A phenylalanine on a helix of the target sits amid an oily patch, bordered by arginines and a histidine. The target is a coenzyme Q-binding COQ10 START domain-containing protein from Polynucleobacter, and the binder is a 90-residue miniprotein. Structures and binding outcomes alike are computed, not measured.

Target sequence: MAIFTKGIIYALLLTAFWANCAAAEIAPYDLKVFVGRSGAGFQVQASYLVPVNECEAYAFLTDYEGARNIPGIRESKVIDRVGNKVQVERIVEERVLFFPINLRSILEFSEVSDRRLDFTQLEGDAKAYKGSWVLEPEKNGTRFKHHATFELETVIPLFLIKHFLENNTNKRFELMAERAAQQRLESNSGCKKSTFL

Starting binder: QDSLKQFILEQLLEFEDVAENGSDEEKVEAMKKMAKKVAKEYKKRKRRRGGEDGDEDREALREFEEVLKSFLPDDDGGFDLEFLFKEALE

Backbone model:
Amino acid sequence: MAIFTKGIIYALLLTAFWANCAAAEIAPYDLKVFVGRSGAGFQVQASYLVPVNECEAYAFLTDYEGARNIPGIRESKVIDRVGNKVQVERIVEERVLFFPINLRSILEFSEVSDRRLDFTQLEGDAKAYKGSWVLEPEKNGTRFKHHATFELETVIPLFLIKHFLENNTNKRFELMAERAAQQRLESNSGCKKSTFL
Amino acid sequence: QDSLKQFILEQLLEFEDVAENGSDEEKVEAMKKMAKKVAKEYKKRKRRRGGEDGDEDREALREFEEVLKSFLPDDDGGFDLEFLFKEALE
């Protein structure tokens, strides 16, 4: 009699434990993404934490040509440098439903500080495109903060583009975080290497 | 061009206002109507071809189904999108 009662209690506790564990998933790199829309304009905001120091994080962000290794970016080429301004030709290929999207941009990046990068489109397929990256140190690494706004002229319904951005932007930033973490291990920055776990 | 892809685009453009401004219930109802219209158009085109599928139209229908699944909530009031499109493909 006591054995059956104890068995039932343990089963209920184990079930509750498994249910709690299943509900406590954590996003990789503490990634948070917001996609908004106002008229023909889109906003993207992202925040994620990478176990690298600020120097390594900045080296990753300013490796403009390395961006071609991110899925969807066919080309990212530095075409001019003057002072703290860097012009980058970038070609993005994506697919929304059965519509190909090909966006060419000449972006001007302003290397504002060792922890801030601003950019704007000088010419390209978007009607407007600008944004920023900000790096903030934290206990377990460097937090990457991204904000961008852009406006597209397209026959593709804008709600569908918003949906695509919501679904695919998380994956893209996760891959960027993975590459930043891997690039530290590959010793290609000239920075003192971090010891984060 | 007169293709299933173009028909789907026109339906999505008509849906855009509801997608942005509608309640969850209004969105689901409009999506159900749109899905039925697209399935009917696919069957109509298949009938024009003597009952044979066109590879382009079949692919377009399957891609459209995937998009609709990503929008529809799990509690949908008994609407079975997969059955609707499976029946159209048969």

That phenylalanine is the target's Phe159. The binder meets the site with its first and third helices. Each step edits the baseline, the best binder so far, and is compared with it.

Step 1 combines Leu4Phe and Phe71Leu. Leu4, in the first helix, has no steady contact, while Phe71, in the third, rests against target Phe159, Leu160 and His163. Is predicted binding stronger or weaker?

Result: Stronger, and both edits enter the baseline. Phe4 makes no steady contact either, and Leu71 keeps target Phe159 and His163 but loses Leu160. The smaller side chain may fit more easily, though neither edit can be credited alone.

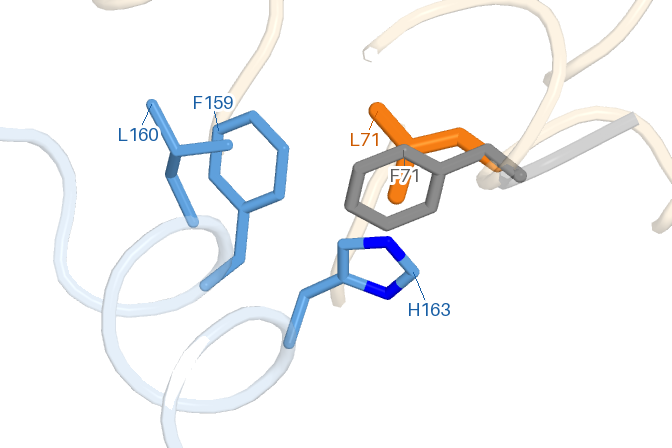
Phe71Leu beside target Phe159, Leu160 and His163, with the old side chain gray, the new one orange and target residues blue. Each close-up shows one of several predicted models, with close polar atoms joined by dashes; only those that persist from model to model count as bonds in the text.

Step 2 makes Ala19Leu and Glu20Gln in the first helix. Both old residues touch target Phe159, and Glu20 forms a salt bridge with target Arg37. Does the modelled binder become less sticky?

Result: Yes, much less, with no reliable placement predicted. Leucine may crowd the ring, and neutral glutamine cannot form a salt bridge. Either could be responsible.

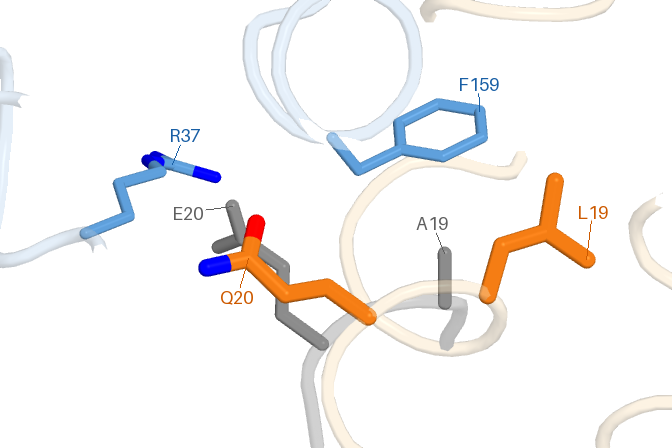
Ala19Leu and Glu20Gln, overlaid on the earlier pose, near target Arg37 and Phe159.

Step 3 makes Glu20Arg alone, replacing the same partner of target Arg37 and Phe159. Is predicted binding lower or higher?

Result: Far lower, and the binder's position is uncertain. A positive charge facing target Arg37 probably turns attraction into repulsion. Both replacements for Glu20 remove its negative charge.

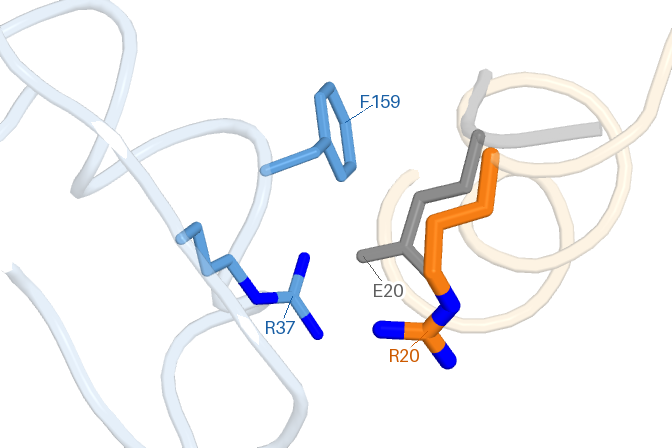
Glu20Arg, overlaid on the earlier pose, near target Arg37 and Phe159.

Step 4 is Leu71His, where the leucine lies against target Phe159 and His163. Is computed binding preserved, improved or reduced?

Result: Reduced. His71 touches only target His163. Binder Glu16 also loses its packing with target Phe159, and binder Val67 shifts from target Leu97 to Leu160. A polar ring seems a poorer match for this oily surface.

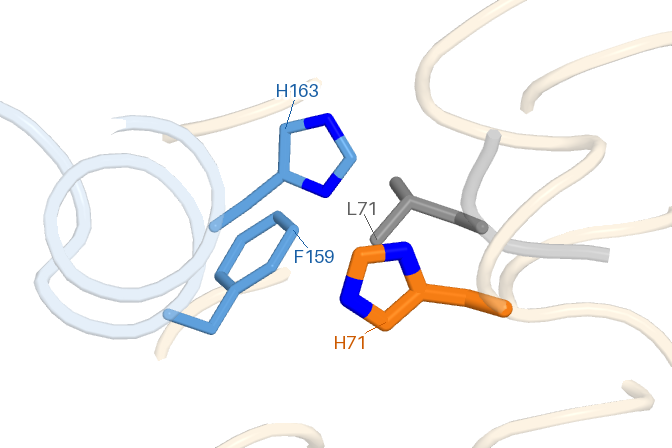
Leu71His beside target Phe159 and His163.

Step 5 pairs Ile8Phe, in the first helix, with Glu63Tyr, in the third. Both old residues touch target Phe98, and Glu63 also hydrogen-bonds to its backbone and forms a salt bridge with target Arg95. What would happen to predicted binding?

Result: It would weaken sharply, leaving no dependable pose. The lost charge pair or crowding by the new rings could explain this.

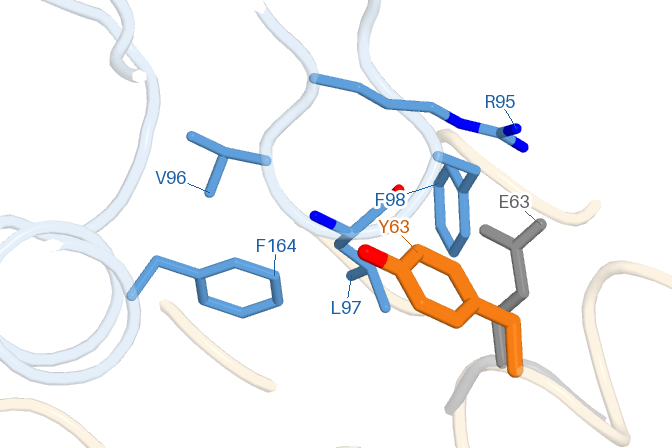
Glu63Tyr, overlaid on the earlier pose, near target Arg95, Leu97 and Phe98.

Step 6 makes Leu12Glu and Glu16Met in the first helix. Leu12 grazes target Leu97, Pro157, Phe159 and Leu160. Glu16 leans on target Pro157 and Phe159 and hydrogen-bonds to the backbone of Leu158. Should this variant be expected to bind worse than the baseline?

Result: Yes, far worse, with no convincing complex predicted. Glu12 would bring charge into oily surroundings, and methionine cannot replace Glu16's side-chain hydrogen bonding. Their effects cannot be separated here.

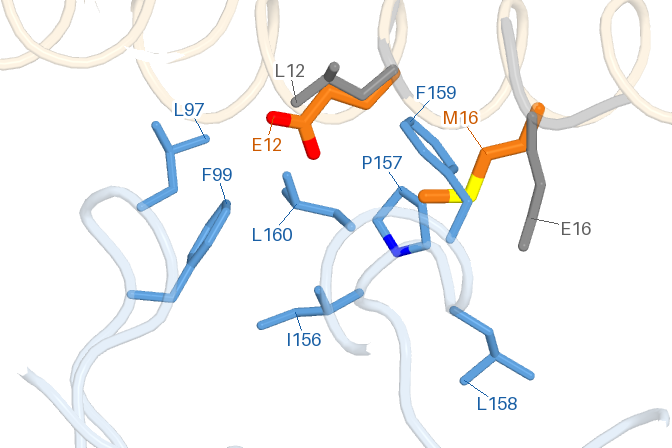
Leu12Glu and Glu16Met, overlaid on the earlier pose, near target Leu97, Pro157, Leu158, Phe159 and Leu160.

Step 7 is Leu12Asn alone, replacing the leucine that brushes those same nonpolar target residues. Which word fits the predicted binding, stronger or weaker?

Result: Much weaker, and the binder cannot be placed with confidence. Despite its light contacts, leucine probably fills a greasy space where a polar amide would lose water without finding partners.

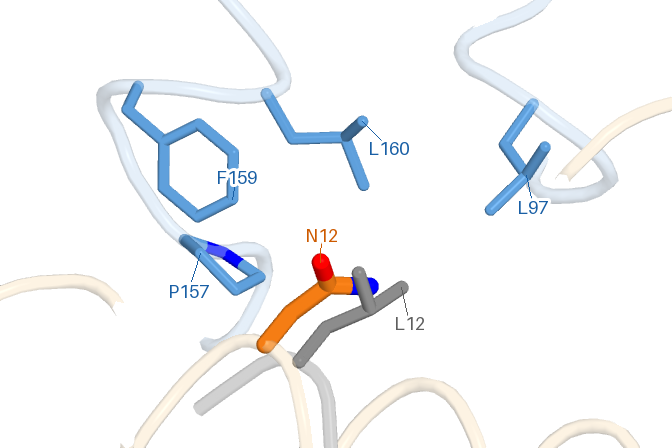
Leu12Asn among target Leu97, Pro157, Phe159 and Leu160.

Step 8 is Val67Ile, in the third helix, where valine touches target Leu97. Does the modelled binder lose stickiness?

Result: No, it is about equally sticky, and the baseline keeps valine. Ile67 still meets target Leu97, so a slightly larger branched side chain appears to fit without adding much.

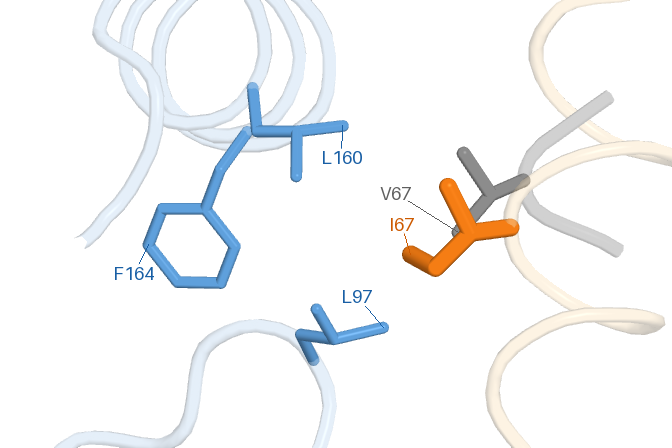
Val67Ile near target Leu97, Leu160 and Phe164.

Step 9 is Ala60Met, in the third helix, where alanine sits against target Phe98. Is predicted binding lower or higher afterward?

Result: Higher, and Met60 joins the baseline. It keeps the contact with target Phe98, while binder Lys5 gains one with target Phe99. The long, flexible side chain plausibly covers more of the Phe98 ring.

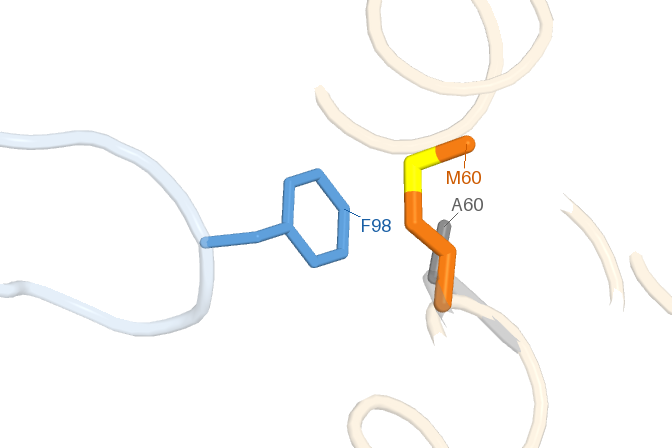
Ala60Met beside target Phe98.

Step 10 combines Phe64Ile and Val67Met in the third helix. Phe64 just brushes target Leu97, and Val67 contacts target Leu97 and Phe164. Is computed binding preserved, improved or reduced?

Result: Reduced. Ile64 meets target Phe98, and Met67 keeps target Leu97 while trading Phe164 for Leu160. Binder Leu12, Glu20 and Glu63 gain packing with target Phe99, Arg37 and Phe98, respectively. These contacts do not explain the decline, which cannot be assigned to either edit.

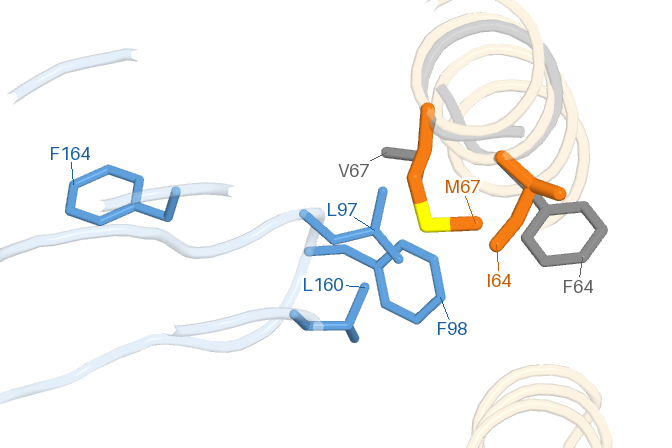
Phe64Ile and Val67Met near target Leu97, Phe98, Leu160 and Phe164.

Step 11 introduces Lys69Val at a third-helix position with no lasting target contact. What would happen to predicted binding?

Result: Probably little, and the baseline stands. Val69 also stays out of contact, which likely explains the indifference.

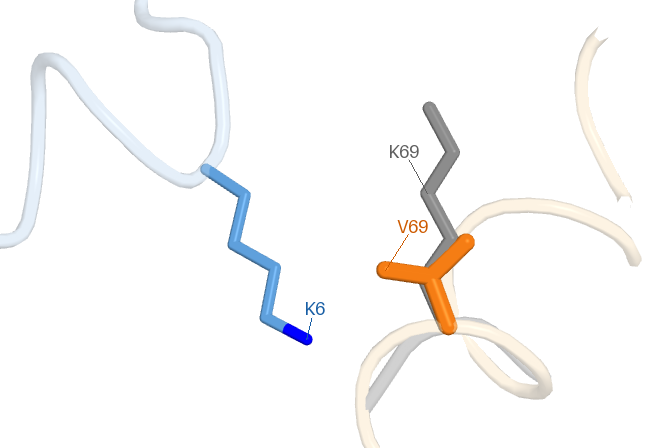
Lys69Val near target Lys6, with the old binder overlaid on the new pose.

Step 12 is Leu12Met, where the first-helix leucine lightly touches target Leu97, Pro157, Phe159 and Leu160. Is this variant expected to bind worse than the baseline?

Result: Yes, worse, although Met12 settles against target Phe159 and Leu160. The decline is milder than with asparagine, suggesting that this spot favors both nonpolar character and leucine's branched shape.

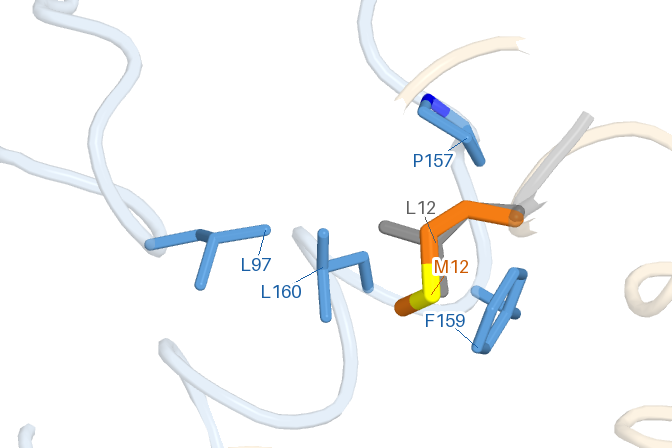
Leu12Met among target Leu97, Pro157, Phe159 and Leu160.

Step 13 is Lys5Tyr, early in the first helix, where lysine lies along target Phe98 and Phe99. Pick a word for the predicted binding: stronger or weaker?

Result: Far weaker. Tyr5 touches the same rings, so contacts alone offer no explanation. Lysine's flexibility or charge may matter.

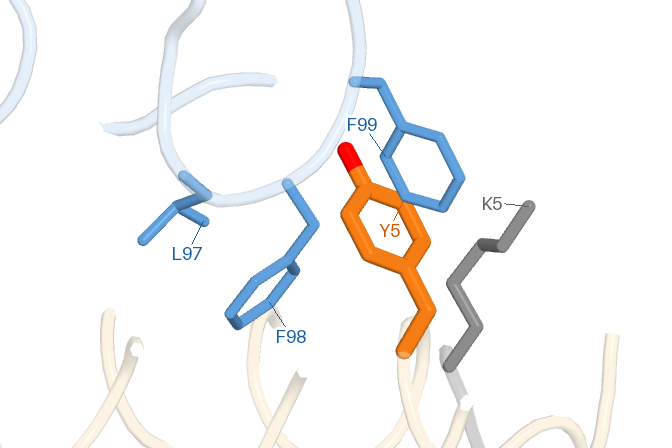
Lys5Tyr near target Leu97, Phe98 and Phe99.

Step 14 is Phe15Tyr, in the first helix, where the ring contacts target Phe159. Does the modelled binder become less sticky?

Result: No, it is about as sticky, and the baseline keeps phenylalanine. Tyr15 retains the contact, and its hydroxyl apparently makes little difference.

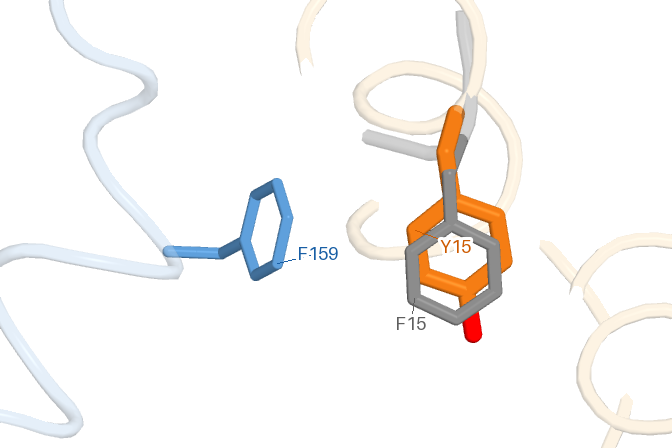
Phe15Tyr beside target Phe159.

Step 15 is Leu13Gln, in the first helix, where leucine rests on Pro157 in a target loop. Is predicted binding lower or higher?

Result: Higher, and Gln13 enters the baseline. It still touches target Pro157 and adds a hydrogen bond to the backbone of target Val155, while binder Glu63 gains packing with target Phe98. The amide probably helps by giving the loop's backbone a polar partner.

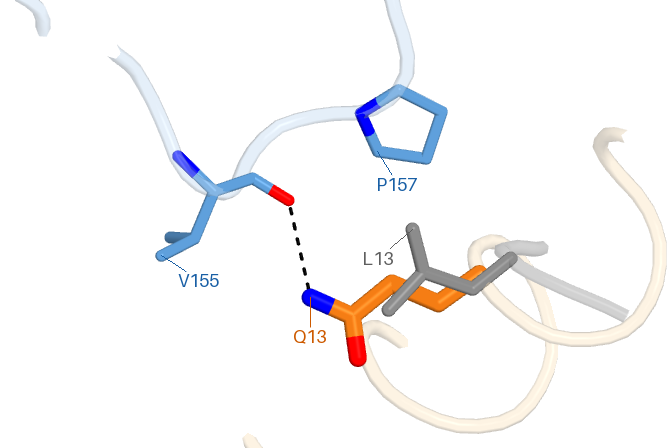
Leu13Gln beside target Val155 and Pro157.

Step 16 is Phe79Glu, in a binder loop, where phenylalanine has no steady target contact. Is computed binding preserved, improved or reduced?

Result: Preserved, and the baseline is unchanged. Glu79 also stays clear of the target, which probably explains why so different a side chain is tolerated.

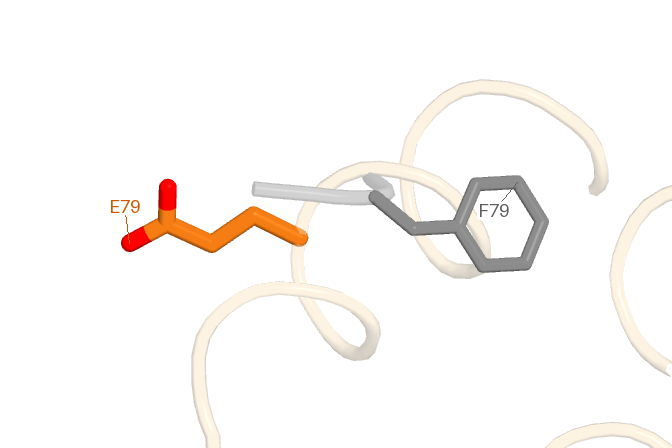
Phe79Glu, with the old binder overlaid on the new pose and no target residue close enough to draw.

The best design comes from step 15 and carries Leu4Phe, Leu13Gln, Ala60Met and Phe71Leu. It has a confidently modelled interface and is predicted to bind far better than the starting binder.

Final binder: QDSFKQFILEQLQEFEDVAENGSDEEKVEAMKKMAKKVAKEYKKRKRRRGGEDGDEDREMLREFEEVLKSLLPDDDGGFDLEFLFKEALE

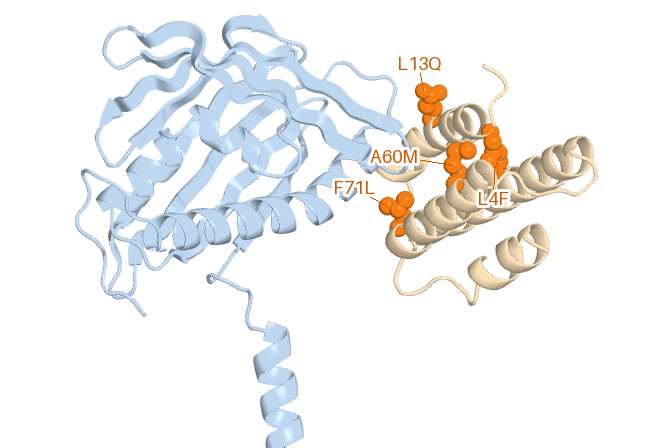
The final complex, with the target pale blue, the binder pale orange and side chains that differ from the start as orange spheres.

The predictions favor a binder that covers the target's oily residues with well-fitted side chains. Binder Phe15 and Ala19 meet target Phe159, with tyrosine tolerated at 15. Binder Lys5, Ile8, Leu9, Leu12 and Met60 cover target Phe98 and Phe99. Leucine is preferred at binder position 12, methionine over alanine at 60, and leucine over histidine at 71. Valine or isoleucine suits position 67, against target Leu97.

Around this patch, the predictions favor polar partners: binder Glu20 and Glu63 for target Arg37 and Arg95, binder Gln13 and Glu16 for the target backbone at Val155 and Leu158, and binder Ser70 for target His163. Of these, only positions 13 and 20 are tested by single edits.

On the binder, the predictions argue against a polar residue at 12, a positive charge at 20 and tyrosine at 5. Paired edits also suggest caution about extra bulk at 8 or 19 and about removing the glutamate at 16 or 63.